# Side-chain swaps in an antibody Fv against a bacterial DUF4279 protein

The surface that this Fv covered on its target, a bacterial DUF4279 domain-containing protein, consisted mostly of strands and adjoining loops, with glutamates scattered among aromatic side chains. All structures and effects on binding described here came from a structure prediction model, not from experiments.

Target: MLNNSIEVTFYMESNDYINMREIDKILNIKNAEFYSKGDLFTSPNKKVQFIIEHSYYSFGIDKEENLNEKINKIMQKIEDIKKNLNYIFKKYKLNKELIIYSWANDEATREYKISLKQIQLLSELGIELKIIHYNI

Starting Fv: VH: EVQLVQSGAEVKKPGASVKVSCKASGYTGHNDYIHWVRQAPGQGLEWIGGINIYSGTPFYRRKFQGRVTMTADTSTSTVYMELSSLRSEDTAVYYCARKISLRRYQAFYWGQGTLVTVSS VL: DVQVTQSPSSLSASVGDRVTITCRSSQSAEQSDGYISLSWYLHKPGKAPQLLIYEASKRASGVPDRFSGSGSGTDFTLTISSLQPEDFATYYCQQSDYILTTFGQGTKVEIK

Folding the sequences together gives this model.
């Protein structure tokens, strides 16, 4: 299996306005990406601007090279903030997904394991699992 | 104002390598990928591949596999694209570009471009 | 691999003309949540590509309202309702996903 052939991301979003800065204060996740509906996105060079149409909050894991550890790390991060996520999910109507992105440019077999305990955690929080694989 | 600032033009001989840099200013979170796209004279835009500047995970279009190497220096928010075994058809303007977001808003915004000329 | 084909490859038009460029993809640009990852760019020699349209139909800020996008699924259209002298350029559609991105081959719009 090639190194760095997987990325993992948690997303939550709504078609409604949610003040995602308040969500970030609750979660306090380094390197989270978030916008509230109605925010003006301005690219760093200011040549691209548009109005954000969906409130969303996403995070991944810190830099790690081991592919199987990426899944375990994001799941542990979700477990560590479970109480805060439960509070948020009761207060706000959110679509929630754990997304596993994988890609390959060879014929290697790839295996991704989600343990029974991890499946239970996702189920309890109402988080959907999505797996996206690219042949590149 | 330009957050994607690329290194200057290069002139190379066939068989050499070129390494182009792209400094991506600002905080963008875990979904911060830099893509590389080139345009040869009289040709369209051609995607080469990209790298997550936060995780350091590269991916390459199959056509370039084996000739391209992308690396990231997260401390300076700079990525590098190195293309080896240069041929005259590698003469092009090379752009770095960044997607606004991975899930939604997957459009690019672009660096200024780097002209690489391969001539004997 | 996703294939993206633009039509026409080039065209000549006069100032004031309505111009229509089509983009067809081998794979739907619609995601399961209804998001459409299809964008249009204007590209002039010596300049970086400029985003015109994102999400098939939404104009980026500062883009004149003579530019419009439409379409769904695999078929998309960029329309310039009244061509201006500054609109001569090559236009690209882009279908994108998390890692992958594919450009159409481009449509060169020449004034006159």
């Amino acid at each position: 299996m090639l190194n760095n052939s997987i990325e993992v991301t948690f997303y939550m979003e709504s078609n409604d306005y949610i003040n995602m800065r308040e969500i970030d204060k609750i979660l306090n996740i380094k390197n989270a990406e978030f916008y509230s509906k109605g925010d003006l996105f301005t690219s760093p060079n200011k040549k691209v601007q548009f109005i954000i149409e969906h409130s969303y909050y996403s995070f991944g894991i810190d830099k790690e090279e081991n592919l199987n550890e990426k899944i375990n790390k994001i799941m542990q991060k979700i477990e560590d903030i479970k109480k805060n996520l439960n509070y948020i999910f009761k207060k706000y109507k959110l679509n929630k997904e754990l997304i596993i992105y994988s890609w390959a440019n060879d014929e290697a077999t790839r295996e991704y394991k989600i343990s029974l305990k991890q499946i239970q955690l996702l189920s309890e929080l109402g988080i959907e699992l999505k797996i996206i694989h690219y042949n590149i | 104002e330009v957050q994607l600032v690329q290194s200057g033009a290069e002139v190379k001989k066939p068989g050499a390598s070129v390494k182009v840099s792209c400094k991506a200013s600002g905080y963008t979170g875990h979904n911060d990928y830099i893509h590389w796209v080139r345009q040869a004279p009289g040709q369209g835009l051609e995607w080469i591949g990209g790298i997550n500047i936060y995780s350091g995970t590269p991916f390459y279009r199959r056509k370039f596999q084996g000739r391209v190497t992308m690396t990231a220096d997260t401390s300076t928010s700079t990525v590098y694209m190195e293309l080896s075994s240069l041929r005259s058809e590698d003469t092009a303007v090379y752009y770095c570009a960044r997607k606004i977001s991975l899930r939604r808003y997957q459009a690019f915004y672009w660096g200024q471009g780097t002209l690489v000329t391969v001539s004997s | 691999d996703v294939q993206v084909t633009q039509s026409p490859s080039s065209l000549s038009a006069s100032v004031g003309d309505r111009v229509t460029i089509t983009c067809r993809s081998s794979q739907s640009a619609e995601q399961s949540d209804g998001y459409i990852s299809l964008s249009w760019y204007l590209h002039k020699p010596g300049k970086a590509p400029q985003l015109l349209i994102y999400e098939a139909s939404k104009r980026a800020s500062g883009v004149p309202d003579r530019f419009s996008g439409s379409g769904s699924g695999t078929d998309f259209t960029l329309t310039i309702s009244s061509l201006q002298p500054e609109d001569f350029a090559t236009y690209y559609c882009q279908q994108s996903d998390y890692i992958l991105t594919t450009f159409g081959q481009g449509t060169k719009v020449e004034i006159k």

Numbering is sequential along each chain. Binder residues are marked heavy or light, and unmarked residues belong to the target.

## Heavy Y105D and light S32G

In CDR-H3, heavy Y105 lay against F50 and I52 and hydrogen-bonded to the E53 backbone, while light S32 in CDR-L1 grazed K130. The swaps were predicted to be tolerated, but brought no gain and were not kept. Neither new residue held a steady contact, suggesting that the tyrosine's contacts were dispensable.

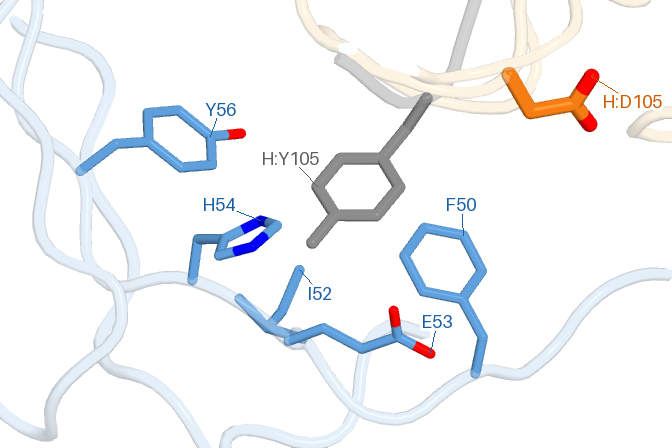
Heavy Y105D, with the old side chain gray, the new one orange, and target residues including F50, I52 and E53 blue. Dashes in these pictures mark polar contacts in a single prediction; some don't hold up in repeat predictions, and the text doesn't count them.

## Heavy N31Y and light Y54V

Heavy N31 in CDR-H1 brushed T9, E33 and S58, and the framework residue light Y54 rested on F50. Predicted affinity hardly moved, so the starting design stayed. The new tyrosine reached F59 and G60 while the valine lost contact, so a gain may have offset a loss.

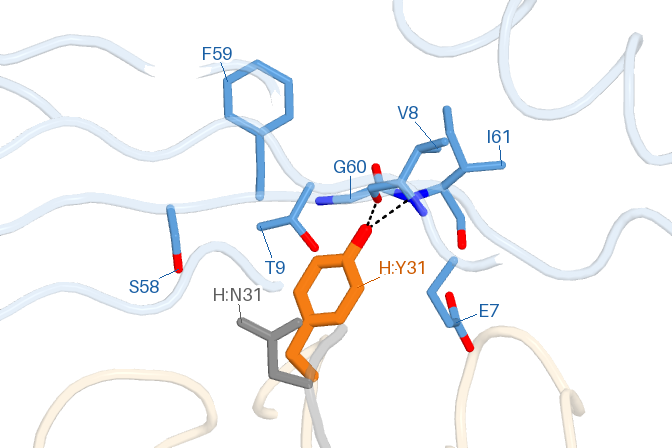
Heavy N31Y beside target T9, S58, F59 and G60.

## Heavy G29F/Y105R

Heavy G29 in CDR-H1 only skimmed target N31, and heavy Y105 touched F50, I52 and the E53 backbone. This variant was predicted to bind far better and became the best design so far. The phenylalanine settled against E33, while the arginine retained F50 and hydrogen-bonded to the I51 backbone. Replacing glycine may have steadied CDR-H1, and arginine plausibly suited the acidic surroundings, but this variant could not separate the two effects.

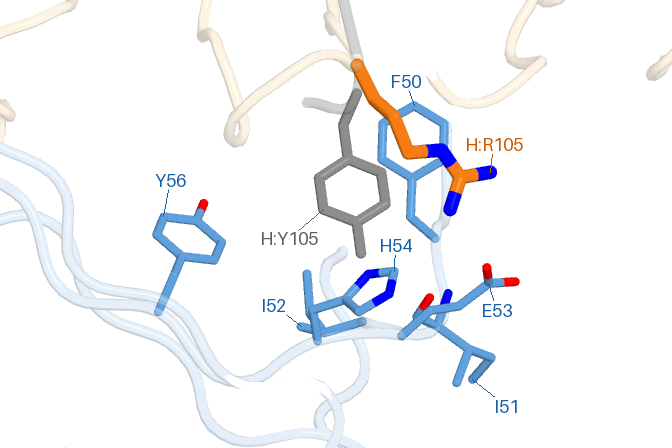
Heavy Y105R with target F50, I51, I52 and E53.

## Heavy Y27S/H30K

In CDR-H1, heavy Y27 hydrogen-bonded to the backbone of target N31 and A32. Heavy H30 nestled against T9 and A32 and bonded to the backbone from S58 to G60. Predicted affinity fell. Serine made no lasting contact and lysine kept only S58 and F59, so the rings probably supplied a fit that these replacements could not.

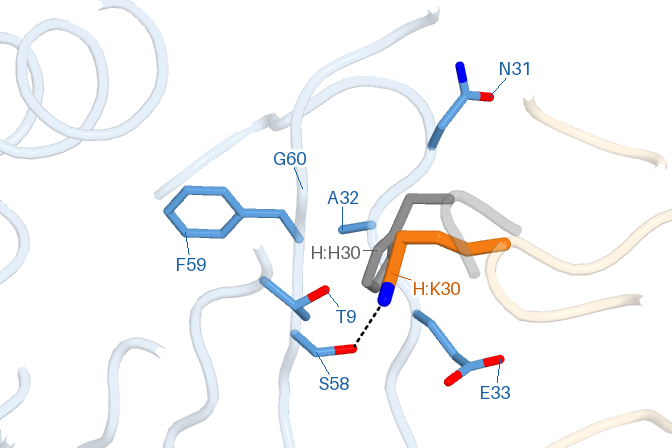
Heavy H30K among target T9, A32, S58, F59 and G60.

## Heavy S55R and light Y35L

Heavy S55 in CDR-H2 hydrogen-bonded to E7, as light Y35 in CDR-L1 did to E53. The pair was computed to be strongly unfavorable. Arginine formed a salt bridge with E7 and reached I61 and K63, but leucine lost E53, and heavy T28, H30 and Y54 each shed a contact. Those losses may have outweighed the new charge pair.

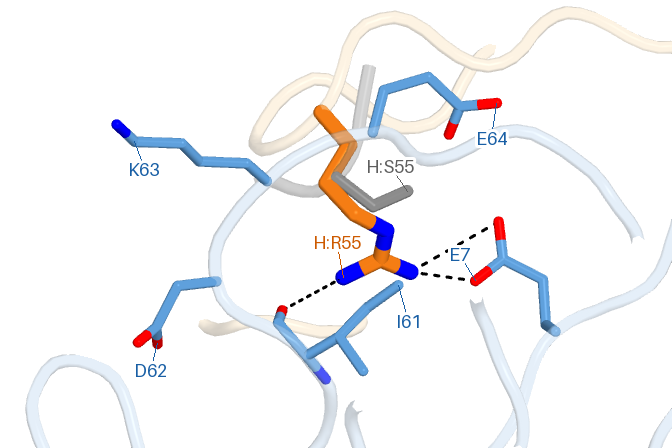
Heavy S55R near target E7, I61 and K63.

## Heavy Y33H and light L100V

Heavy Y33 in CDR-H1 scarcely reached E7, and light L100 in CDR-L3 leaned on I136. Predicted affinity rose, making this the best design so far. Histidine hydrogen-bonded to E7, as light Y98 now did, although heavy S55 lost its bond there. Valine touched both Y134 and I136. The smaller side chains may have allowed closer seating, though their separate contributions were unresolved.

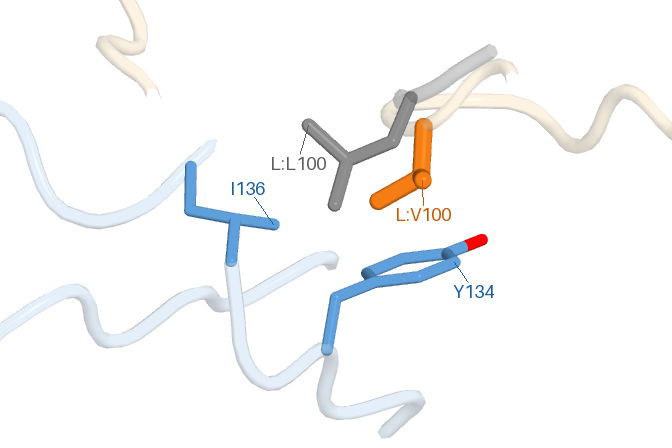
Light L100V beside target Y134 and I136.

## Heavy I100M/L102K

In CDR-H3, heavy I100 contacted F41 and P44, and heavy L102 sat among target Y35, F41 and F50. The variant was predicted to bind worse. Methionine touched F41 and F50, while lysine turned to I52 and Y56. A charged side chain was probably a poor substitute for leucine in this aromatic patch.

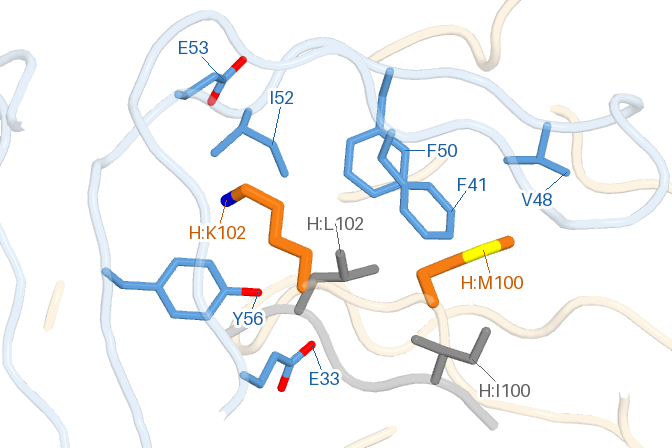
Heavy I100M/L102K with target F41, F50, I52 and Y56.

## Heavy S55W and light Y54M

Heavy S55 now only brushed I61, D62 and K63, whereas light Y54 covered V48 and F50 and hydrogen-bonded to the Q49 backbone. These swaps were predicted to be damaging. Tryptophan spread across E7, G60, I61, K63 and L67, but methionine retained only F50. The lost hydrogen bond or crowding in CDR-H2, where heavy Y54 left I61 and D62, could have been responsible.

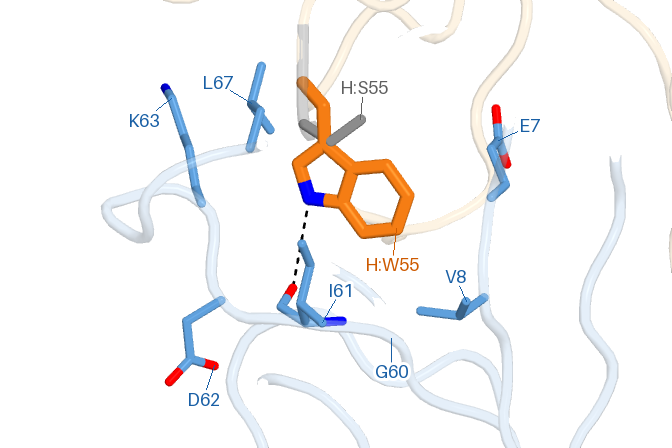
Heavy S55W among target E7, G60, I61, K63 and L67.

## Heavy R103K/R105G

Heavy R103 in CDR-H3 lay on Y11 and Y56 and formed salt bridges with E13 and E97. Heavy R105 engaged F50 and I51 and by now paired with E53. The change was computed to be unfavorable. Lysine preserved both salt bridges but lost Y56, and glycine held no contact. Reduced packing or a floppier loop may have been the cost.

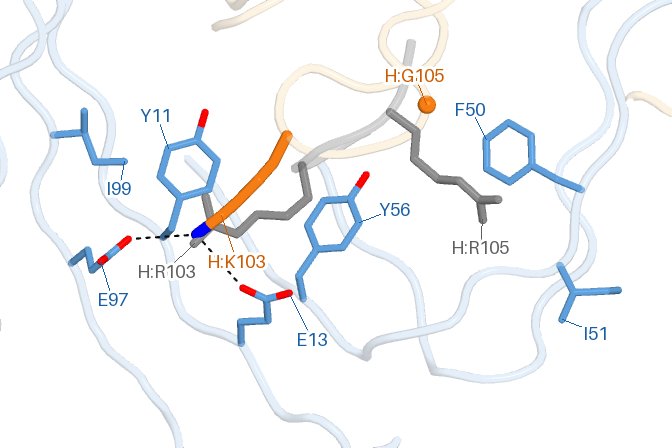
Heavy R103K/R105G with target Y11, E13, F50, Y56 and E97.

## Heavy N31R/L102F

Heavy N31 hydrogen-bonded to E33, and heavy L102 occupied the aromatic patch around F41. Predicted affinity fell sharply. Arginine bonded to Y11 and Y101 instead, and phenylalanine added Y56 to the leucine's partners. Meanwhile, heavy T28 and H30 lost backbone hydrogen bonds to target N31, suggesting that the added bulk unseated CDR-H1.

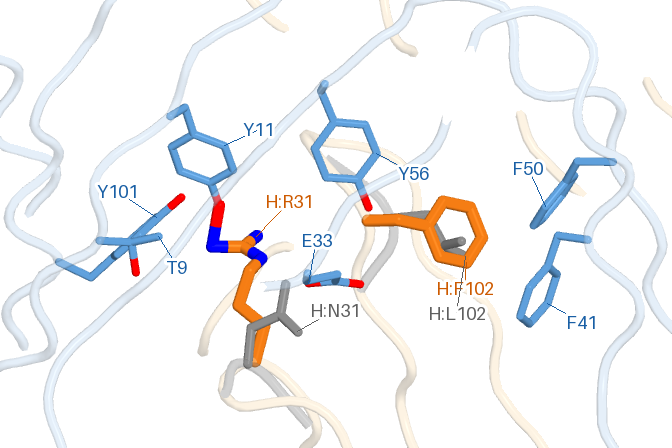
Heavy N31R/L102F with target Y11, E33, F41, F50 and Y101.

## Heavy R105Y and light V100L

Both swaps restored starting residues. Heavy R105 had engaged F50, I51 and E53, and light V100 had touched Y134 and I136. The variant was predicted to bind about equally well and was not adopted. Tyrosine bonded to Y101, and leucine kept only I136. This hinted that heavy F29 and H33 mattered more to the earlier gains than the swaps accompanying them.

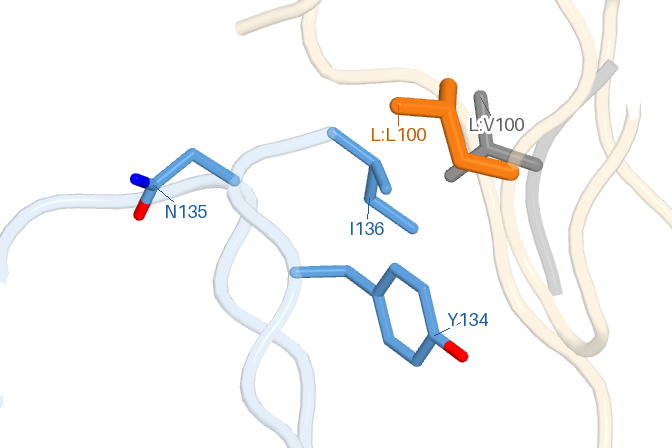
Light V100L next to target Y134, N135 and I136.

## Light Y54Q/I99Y

Light Y54 contacted V48, F50 and the Q49 backbone, while light I99 in CDR-L3 lay against W103 and Y134. Together the swaps were predicted to be damaging. The new tyrosine added E7 and Y101 to the isoleucine's partners, but glutamine only grazed V48 through F50, and light D97 lost its hydrogen bond to Y134. The added contacts apparently failed to compensate.

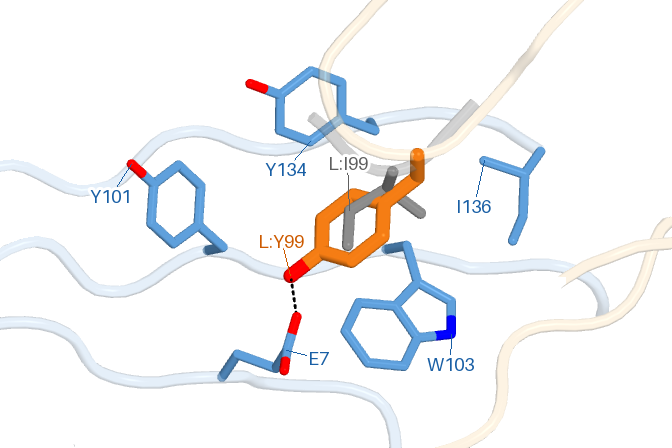
Light I99Y among target E7, Y101, W103 and Y134.

## Heavy F29K and light S61Q

Heavy F29 rested on E33, while light S61 in CDR-L2 held K47 through backbone hydrogen bonds. The pair was computed to be neutral, leaving the best design so far unchanged. Both new residues kept those contacts. Backbone bonds can survive a side-chain swap, and the E33 contact apparently needed no ring.

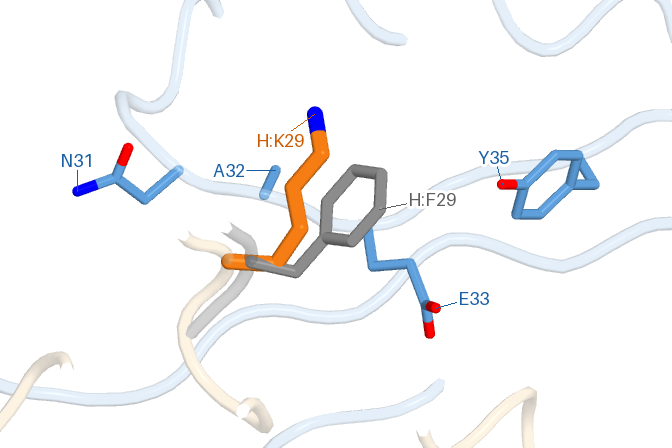
Heavy F29K near target N31, E33 and Y35.

## Heavy F29Y/R105Y

Heavy F29 touched E33, and heavy R105 engaged F50, I51 and E53. Predicted affinity stayed about level, and neither swap was kept. Heavy Y29 preserved the E33 contact, while heavy Y105 merely skimmed Y101. New packing by heavy I100 and S101 may have made up for the arginine.

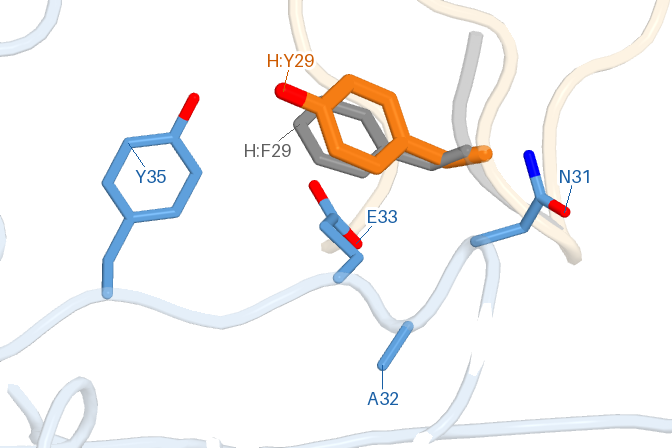
Heavy F29Y beside target N31, A32, E33 and Y35.

## Heavy I100W and light Y98S

Heavy I100 sat against F41 and P44, and light Y98 in CDR-L3 hydrogen-bonded to E7 and leaned on Y101. This variant was predicted to bind worse. Tryptophan found no additional partners, and serine kept only Y101. Losing the bond to E7 was a plausible cause, as was extra bulk in CDR-H3.

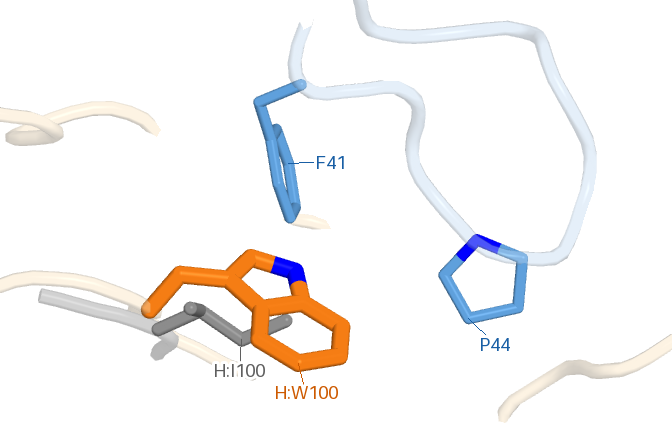
Heavy I100W with target F41 and P44.

## Heavy T57Y and light Y54F

Heavy T57 in CDR-H2 touched N4 and W103 and hydrogen-bonded to K70, while light Y54 contacted V48, F50 and the Q49 backbone. The combination was computed to be unfavorable. The new tyrosine lay against N4, E64 and K70 but left W103, and phenylalanine retained only F50. Each swap removed a hydrogen bond, so either could have been responsible.

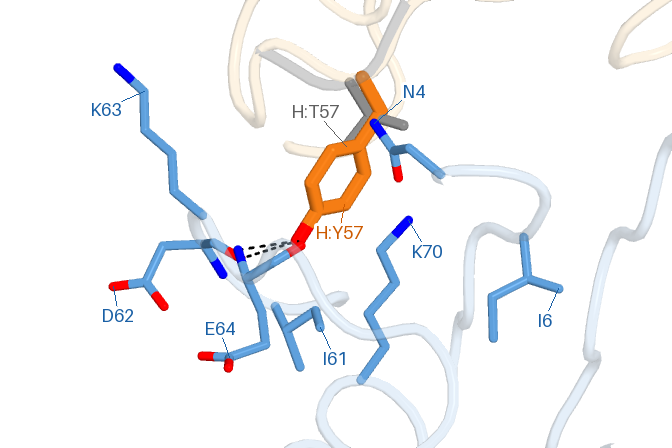
Heavy T57Y near target N4, E64 and K70.

## Heavy N31D/N52H

Heavy N31 hydrogen-bonded to E33, as heavy N52 in CDR-H2 did to E7. Predicted affinity fell. Histidine maintained the E7 bond, but aspartate placed a negative charge beside E33. Trading a hydrogen bond for repulsion was the likelier cause, though it was not isolated.

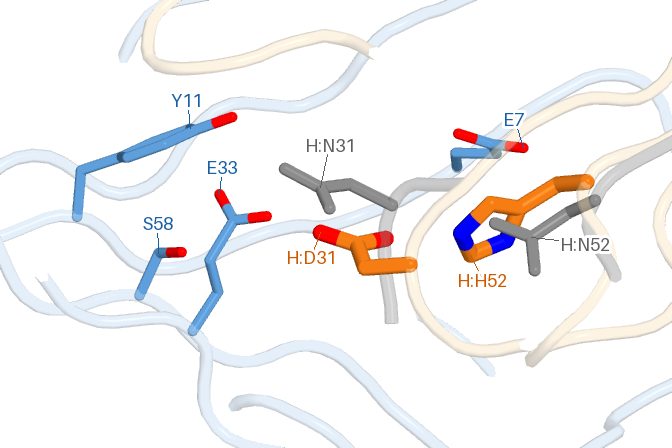
Heavy N31D/N52H with target E7, Y11, E33 and S58.

## The final design

The best design overall carried heavy G29F/Y33H/Y105R and light L100V. It was predicted to bind far better than the start, with a confidently modelled interface.

Final Fv: VH: EVQLVQSGAEVKKPGASVKVSCKASGYTFHNDHIHWVRQAPGQGLEWIGGINIYSGTPFYRRKFQGRVTMTADTSTSTVYMELSSLRSEDTAVYYCARKISLRRRQAFYWGQGTLVTVSS VL: DVQVTQSPSSLSASVGDRVTITCRSSQSAEQSDGYISLSWYLHKPGKAPQLLIYEASKRASGVPDRFSGSGSGTDFTLTISSLQPEDFATYYCQQSDYIVTTFGQGTKVEIK

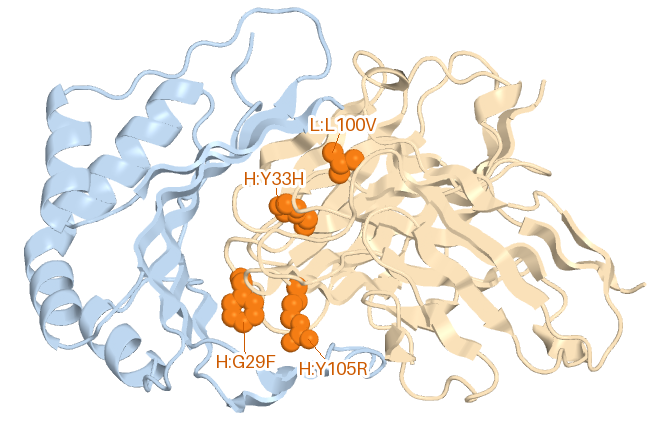
The final complex, with the target pale blue, the binder pale orange, and the side chains that differ from the start as orange spheres.

## What this target wanted from a binder

The predictions favored a closely seated CDR-H1, with heavy Y27 and H30 bonded to target backbone and a sizeable side chain at heavy 29 against E33, where phenylalanine, tyrosine and lysine all served. The target's glutamates were met by hydrogen-bond donors: heavy H33, heavy N52 and light Y98 around E7, heavy N31 at E33, and positively charged heavy R103 at E13 and E97.

The patch around F41 and F50 suited medium aliphatic residues at heavy 100 and 102, with tyrosine preferred at light 54 once it bonded to Q49. Aliphatic light 99 and 100 covered W103, Y134 and I136, while heavy 105 accepted arginine or tyrosine.

Because swaps came in pairs, the warnings remained inferences. The predictions discouraged large residues at heavy 55 and 57, charge or added bulk at heavy 102, an acid beside E33, and removal of hydrogen-bonding tyrosines. A larger side chain often gained contacts of its own while its neighbors lost theirs.